The target was an archaeal 5-formyltetrahydrofolate cyclo-ligase.

Target sequence: MDIKDYERKVLEMCRDFKTIFIYISKDDEVETRNIIKYLMFSGKRVVVPLSNIEKNEIELSEIGEFELLQKGAYGIDEPKKRIAVTKEDIEIFFVPGRMFDEKGNRKGRGKGYFDRFLEKIKGKKRIVGLCYRHQLMNKLETNEWDIPVDEIILAD

Starting minibinder sequence: MSDESIKIIIMLGEMLLKNALKYIKRYRESADFLKKVIAENPNMLEEDRKQIEEIIKRIEERIAKLEAEQ

In silico complex, binder last:
């Protein structure tokens, strides 16, 4: 299977970074499982979000081995074993969204999990949104707590 | 697999060799993946095949060094 153009762009963007945050795609999100595989193959530390439903927050885990990812078309993918990691270790963040605009504004339909997660790193770390063209809007109305991404990669 | 994808895989292998990993299993998995790429792409450019073979050799040298240190 060939490496897609947006996957190549992500991999090249990570060339000089050691520790990478990336979401594990679900539903209509841009697919990331091949990117995760290739980042791990290249020796990067790959950090993924874990949902803490009880606390309505995102927790972090590094993936130790690619084969430990739980595959699920309709389930939440996550590593079977949690490996603790801090936001300060992460050099670049790839984040999902249901909608983006060309200014980097981002909307999910959740409870602001990513906005709260990103609040402390905005302005300090690169935040990259992955989106399909149909998710790119002319203009999104945002609130003060919405955290924009620094750049967007179109996957199609 | 296209020539472009093979060149990206070579780039990723070179990135792996620049990282000072201590996980023998990850090195083994990466070498196995590269061997599979060669086996499944018999028509790849000779230049690219030789680069992948050199990367595999260096990965295996890295594994041997790590095993000797244990």
């Amino acid at each position: 299977m060939d490496i897609k153009d947006y996957e190549r762009k992500v991999l090249e963007m990570c060339r000089d970074f050691k520790t990478i945050f990336i979401y594990i795609s679900k539903d209509d999100e841009v697919e990331t499982r091949n990117i995760i595989k290739y980042l791990m193959f290249s020796g990067k530390r790959v950090v993924v979000p874990l949902s803490n439903i009880e606390k309505n927050e995102i927790e972090l885990s590094e993936i130790g081995e690619f084969e430990l990812l739980q595959k699920g078309a309709y389930g939440i993918d996550e590593p079977k074993k949690r490996i603790a990691v801090t936001k300060e270790d992460i050099e670049i963040f790839f984040v999902p969204g249901r909608m983006f605009d060309e200014k980097g504004n981002r909307k999910g339909r959740g409870k602001g999990y990513f906005d709260r997660f990103l609040e402390k790193i905005k302005g300090k770390k690169r935040i990259v949104g992955l989106c399909y063209r149909h998710q790119l809007m002319n203009k999104l109305e945002t609130n003060e707590w919405d955290i924009p991404v620094d750049e967007i990669i179109l996957a199609d | 697999m296209s020539d472009e994808s093979i060149k990206i895989i070579i780039m990723l292998g070179e990135m792996l060799l620049k990282n000072a990993l201590k996980y023998i299993k990850r090195y083994r998995e990466s070498a196995d993946f590269l061997k599979k790429v060669i086996a499944e792409n018999p028509n790849m450019l000779e230049e690219d095949r030789k680069q992948i073979e050199e990367i595999i050799k260096r990965i295996e040298e890295r594994i041997a060094k790590l095993e000797a240190e244990q």

All structures and binding outcomes described here came from computation, not from experimental measurement.

Trial 1 changed the binder's L to K at position 12 and F to M at position 33. Predicted binding fell sharply relative to the starting design, which remained the reference. L12, in helix 1, had rested against target L11, Y38, F41 and S42, and F33, in helix 2, against F41. The variant could not be placed reliably on the target. A charge probably suited this largely hydrophobic patch poorly, although neither replacement was tested alone.

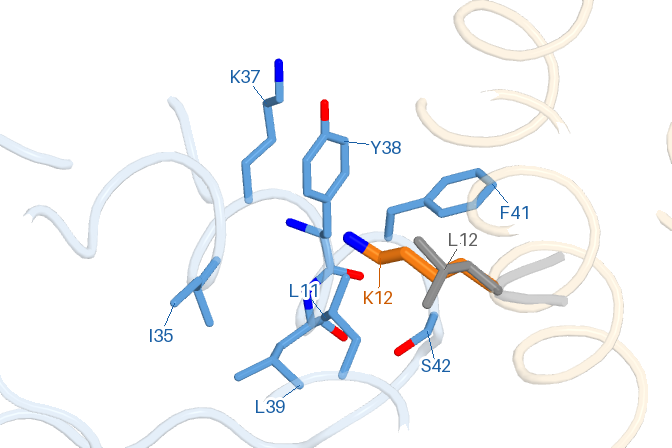
L to K at position 12, overlaid on the earlier design's pose near target L11, Y38, F41 and S42, with the old side chain gray, the new one orange and the target's residues blue. In every panel, a dashed line is a polar contact in that particular model; the discussion ignores those that don't recur across predictions.

In trial 2, the binder with I to T at position 8 was predicted to match the reference and was not kept. In helix 1, I8 had contacted target I3 and R8. The smaller threonine retained I3, while binder E4 met R8, perhaps offsetting the loss.

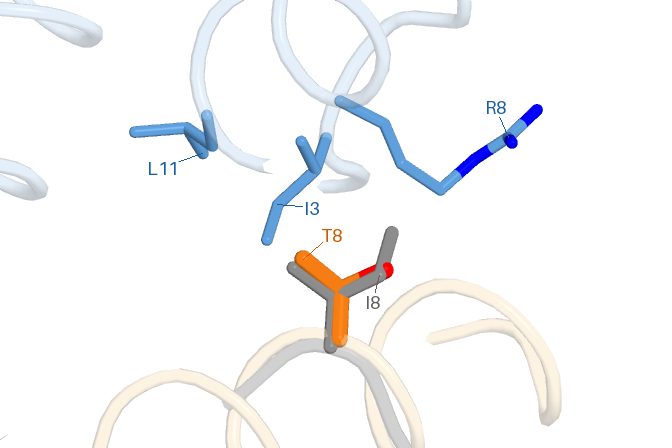
I to T at position 8, with target I3, R8 and L11.

Trial 3 tested M to Q at position 15. The predicted effect was stronger binding, and this variant became the reference. Methionine had touched target R15 and S42 from helix 1, whereas glutamine touched only R15. Binder I9 gained target F41, but binder M11 lost target E12 and R15, and binder S30 lost its hydrogen bond to the F41 backbone. These mixed shifts did not clearly explain the gain.

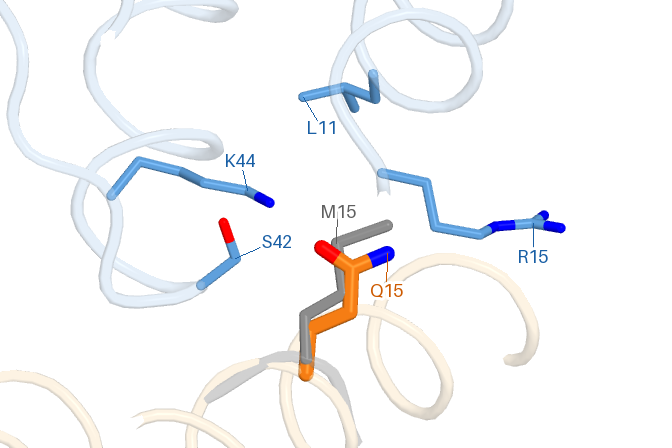
M to Q at position 15, with target L11, R15, S42 and K44.

With S to H at position 5 and Q to W at position 15, the trial 4 binder appeared in the prediction to fall far short of the reference. S5, in helix 1, had hydrogen-bonded to target D2 and the I3 backbone, and Q15 had lain against target R15. No dependable binding arrangement emerged. Either bulky ring might have crowded its site.

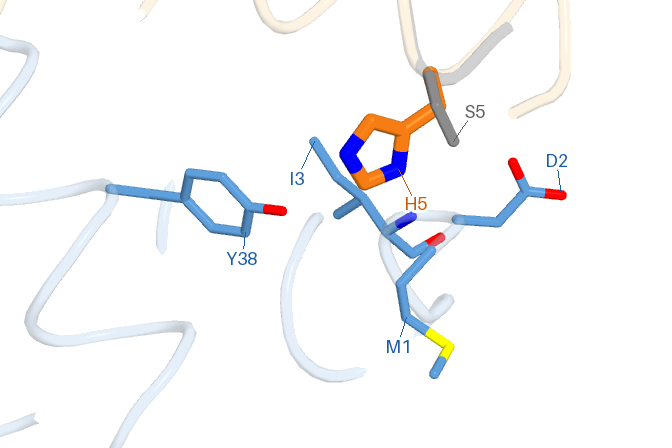
S to H at position 5, overlaid on the earlier design's pose near target M1, D2, I3 and Y38.

In trial 5, R to D at position 26 greatly reduced predicted binding. From helix 2, arginine had contacted target M40 and hydrogen-bonded to the backbone of M40 and K44. Aspartate made no lasting contact. Backbone carbonyls exposed near the end of a helix suit a long, positive hydrogen-bond donor, so a short acid was probably a poor substitute.

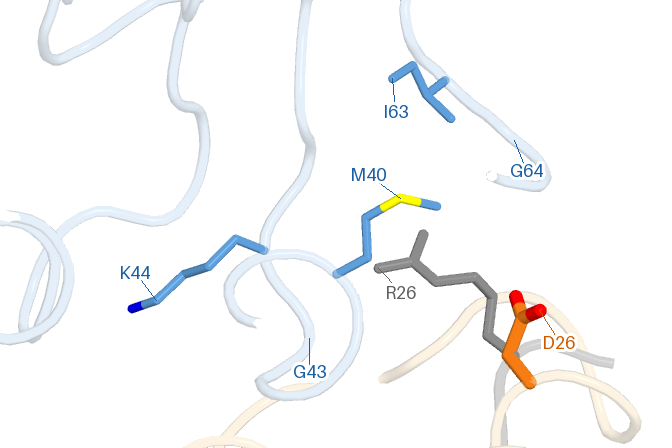
R to D at position 26, with target M40, G43, K44, I63 and G64.

The trial 6 binder, with A to K at position 64, was expected to equal the reference and was set aside. Neither residue at this helix 3 position engaged the target consistently, which probably explained the indifference to an added charge.

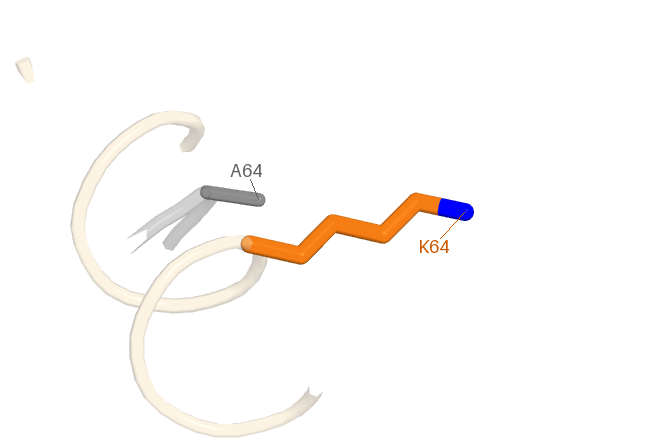
A to K at position 64, with no target residue close enough to be drawn.

Trial 7 combined N to S at position 19 with Y to S at position 23. The prediction was enhanced binding, and both replacements joined Q15 in the new reference. In the loop after helix 1, N19 had hydrogen-bonded to the backbone of target S42, whereas S19 sat against G43. Position 23, also in the loop, had no stable target contact before or after. Smaller residues may have let the loop settle better, but the gain could not be assigned to either one.

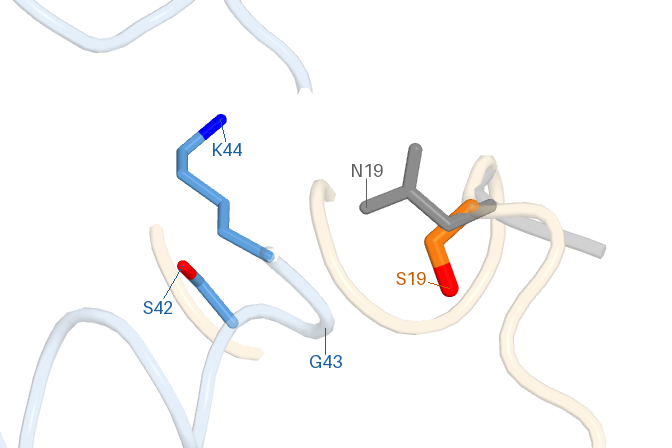
N to S at position 19, with target S42, G43 and K44.

With I to V at position 9 and Q to L at position 15, the trial 8 binder was predicted to stay level with the reference, which was retained. In helix 1, valine gave up the isoleucine's contact with target F41 and only grazed I3, while leucine kept target R15 and added S42. Binder L12 and S30 also lost F41, and the salt bridge from binder K25 to target E65 disappeared. The added contact may have offset these losses, or they may have mattered little.

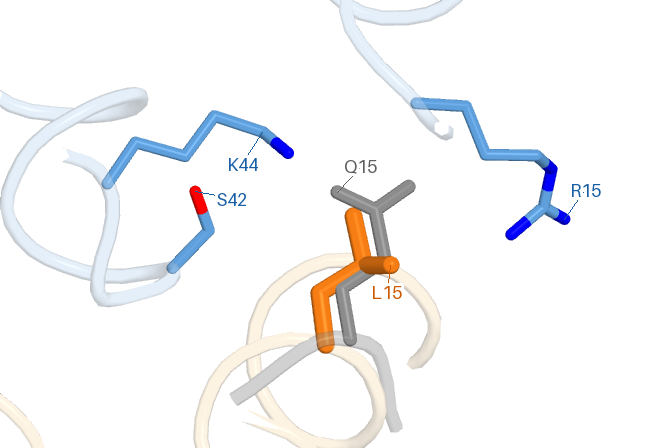
Q to L at position 15, with target R15, S42 and K44.

In trial 9, Q to E at position 15 did essentially nothing to predicted binding and was not adopted. Glutamate preserved the contact with target R15 and formed salt bridges with R15 and K44. Binder M11 regained target E12 and R15, while binder I9 lost F41. Exposed salt bridges often barely repay the cost of displacing water, which may be why the complementary charge brought no advantage.

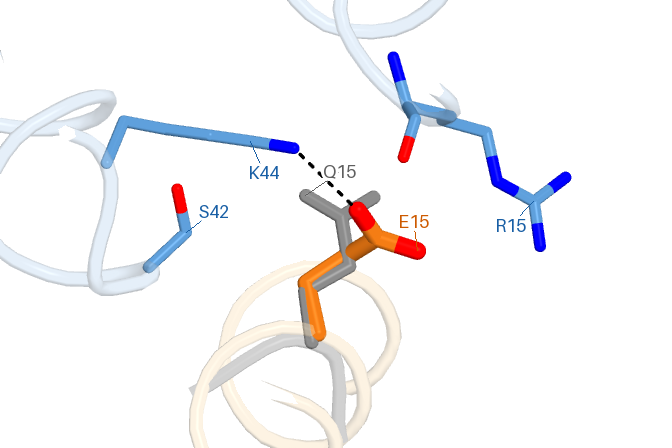
Q to E at position 15, with target R15, S42 and K44.

The trial 10 binder carried K to Q at position 25 and F to V at position 33, both in helix 2. Its computed binding resembled that of the reference, which stood. Lysine had formed salt bridges with target E65 and E67, whereas glutamine merely brushed E65. Valine still reached target F41, as phenylalanine had. Neither the salt bridges nor the aromatic ring therefore seemed essential.

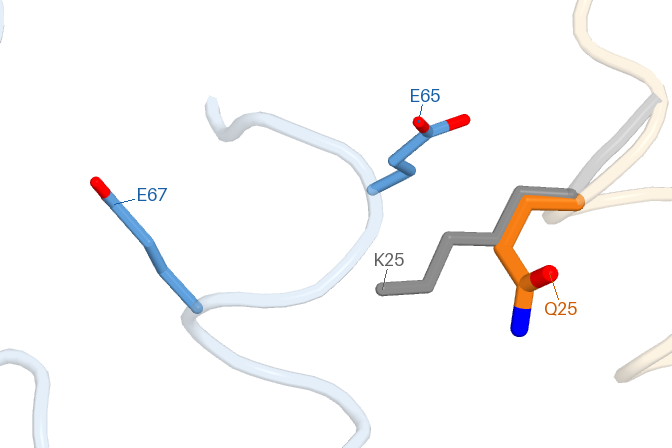
K to Q at position 25, with target E65 and E67.

Trial 11 introduced S to Q at position 5 and L to F at position 12. The predicted result was much weaker binding. Glutamine kept the hydrogen bond to the target's I3 backbone but lost the one to D2, and binder S2 also lost its hydrogen bonds to D2. Phenylalanine touched the same target residues as leucine. Either larger side chain could have pushed the start of helix 1 out of position.

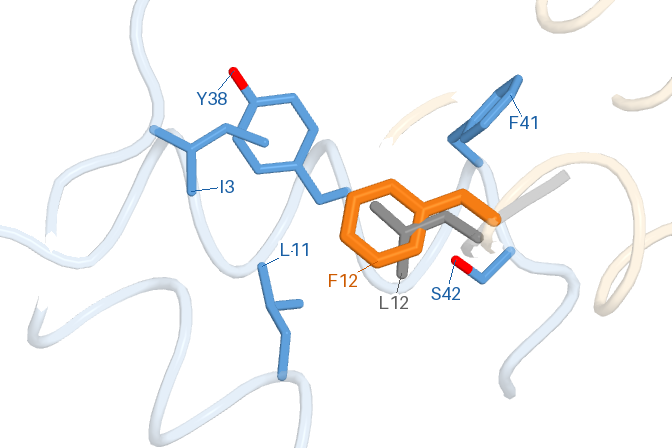
L to F at position 12, with target I3, L11, Y38, F41 and S42.

With R to V at position 26, the trial 12 binder was predicted to underperform the reference. Valine could not reproduce arginine's hydrogen bonds to the backbone of target M40 and K44, and it only skimmed M40, G64 and F66. Binder S19 and L21 also lost target G43. The penalty was milder than with aspartate, possibly because valine brought no negative charge toward the carbonyls.

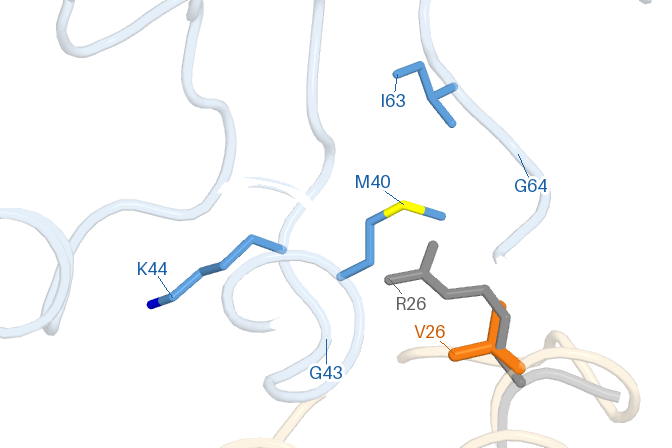
R to V at position 26, with target M40, G43, K44, I63 and G64.

In trial 13, L to R at position 12 lowered predicted binding drastically. Leucine had nestled among target L11, Y38, F41 and S42, but the arginine variant found no credible placement. This lone replacement supported the inference from trial 1 that the patch did not accommodate a long, positively charged side chain.

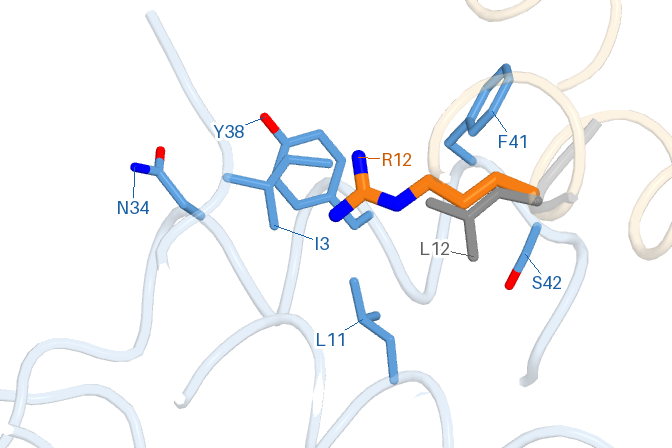
L to R at position 12, overlaid on the earlier design's pose near target L11, Y38, F41 and S42.

The trial 14 binder, with L to H at position 16 and S to N at position 19, was expected to bind less well than the reference. At the end of helix 1, histidine kept leucine's main-chain hydrogen bond and contact with target S42, and added a G43 contact and a hydrogen bond to the F41 backbone. Asparagine traded serine's contact with G43 for hydrogen bonds to the S42 and G43 backbone. These additional bonds did not explain the decline, and the two replacements were not separated.

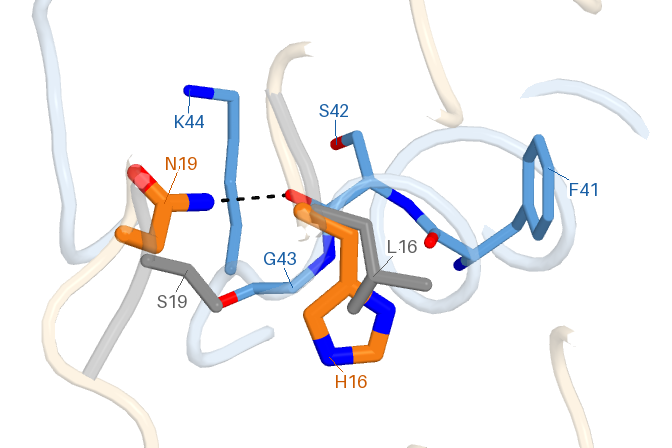
L to H at position 16 and S to N at position 19, with target F41, S42, G43 and K44.

Trial 15 tested L to V at position 12. The prediction was unchanged binding, and leucine was retained. Valine no longer reached target L11 but still met Y38, F41 and S42, while binder I9 and S30 lost F41. A compact hydrophobic residue apparently covered enough of the patch.

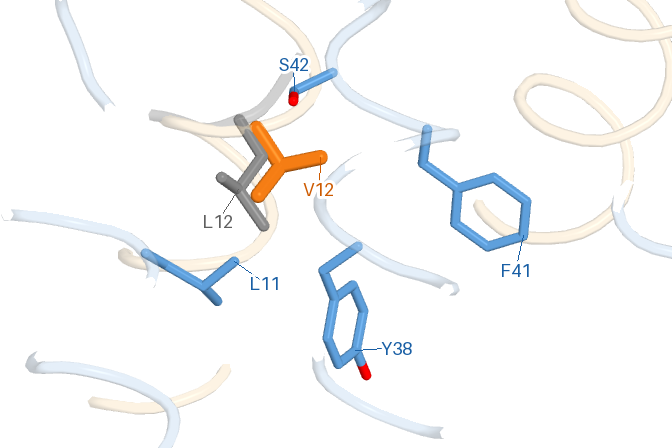
L to V at position 12, with target L11, Y38, F41 and S42.

With S to L at position 5 and L to H at position 21, the trial 16 binder lagged far behind the reference in predicted binding. L5 touched target I3 but lacked serine's hydrogen bonds to D2 and I3, and binder S2 lost its backbone hydrogen bond to D2. In the loop, H21 contacted target G43 just as leucine had. The disruption near position 5 offered the likelier explanation, though a contribution from histidine was not excluded.

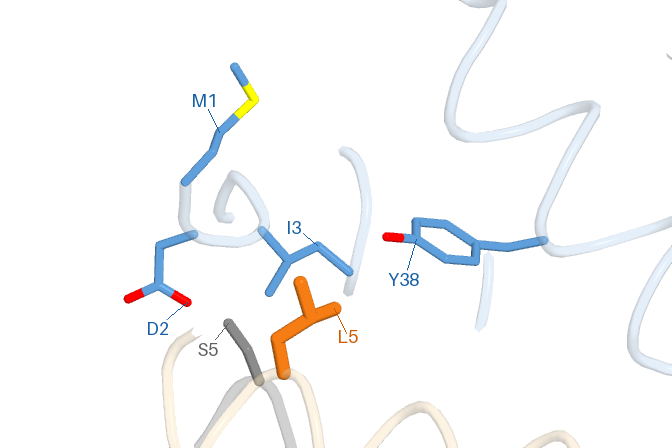
S to L at position 5, with target M1, D2, I3 and Y38.

In trial 17, K to S at position 25 had little effect on predicted binding and was not carried forward. Serine gave up the salt bridges with target E65 and E67 and scarcely reached E65, which now lay near the like charge of binder E29. As in trial 10, these salt bridges appeared dispensable.

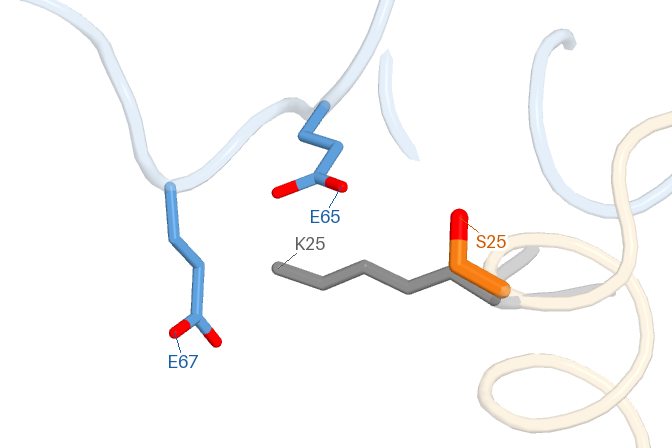
K to S at position 25, with target E65 and E67.

The trial 18 binder, with M to R at position 1 and L to W at position 12, was predicted to bind far more weakly than the reference. The terminal residue had only glancing target contact in either form. Tryptophan kept target L11, Y38 and F41 but exchanged S42 for I3, and binder S2 and S5 lost their hydrogen bonds to target D2. The large ring may have displaced helix 1, although its effect was not isolated.

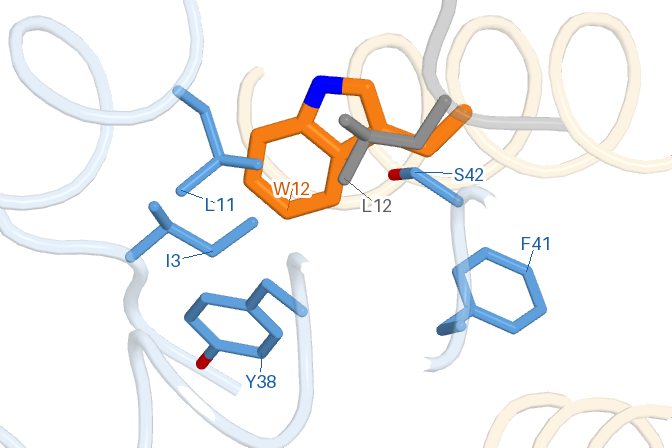
L to W at position 12, with target I3, L11, Y38, F41 and S42.

Trial 19 applied I to T at position 8 to the current reference. The prediction was again no appreciable change, and isoleucine stayed. Threonine retained target I3 and replaced isoleucine's nonpolar contact with target R8 by a hydrogen bond, apparently an even exchange.

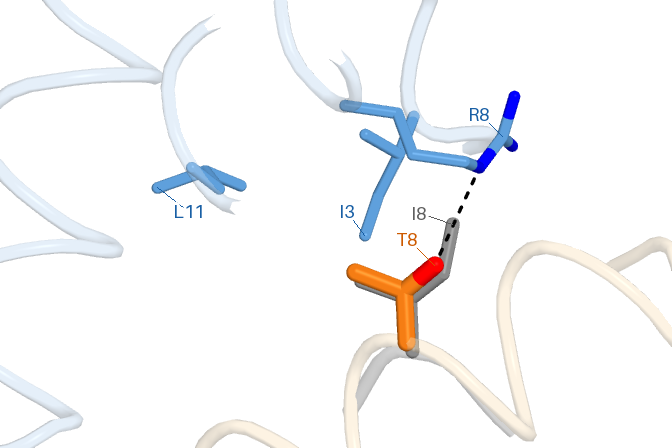
I to T at position 8, with target I3, R8 and L11.

The best design was the trial 7 variant, which carried M to Q at position 15, N to S at position 19 and Y to S at position 23. Its interface was modelled with confidence, and its predicted binding was far better than that of the starting design.

Final sequence: MSDESIKIIIMLGEQLLKSALKSIKRYRESADFLKKVIAENPNMLEEDRKQIEEIIKRIEERIAKLEAEQ

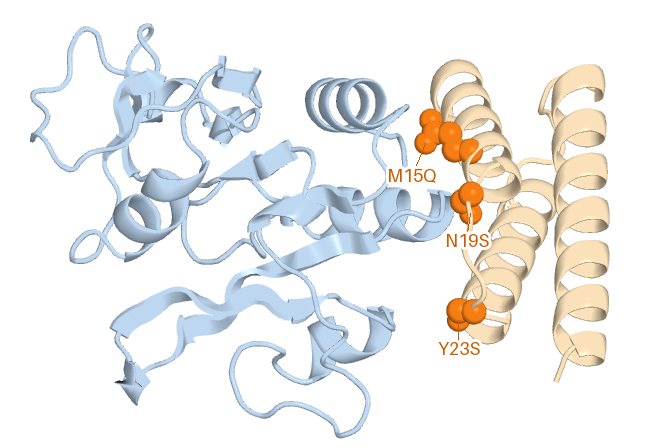
The whole final complex, with the target pale blue, the binder pale orange and the side chains that differ from the start as orange spheres.

Overall, the predictions favored a compact aliphatic residue, leucine or valine, at binder position 12, against target Y38, F41 and S42, with binder I9, S30, F33 and L34 also surrounding F41. Arginine at position 12 was strongly disfavored, as were paired replacements that put lysine or an aromatic ring there. They also favored arginine at position 26, donating hydrogen bonds to the backbone of target M40 and K44, over a short acidic or hydrophobic residue. Serine at position 5, bonded to target D2 and I3, appeared worth preserving, since every variant with a larger residue there fared far worse, though each carried a second replacement.

Near target S42 and G43, the predictions preferred L16 with S19 to histidine with asparagine, and the serines at positions 19 and 23 helped as a pair. Beside target R15, glutamine at position 15 was favored over methionine, with glutamate comparable and leucine tolerated in a paired trial. Positions 8, 25 and 64 accepted the replacements tried, and neither adding salt bridges at position 15 nor removing them at position 25 appreciably shifted predicted binding.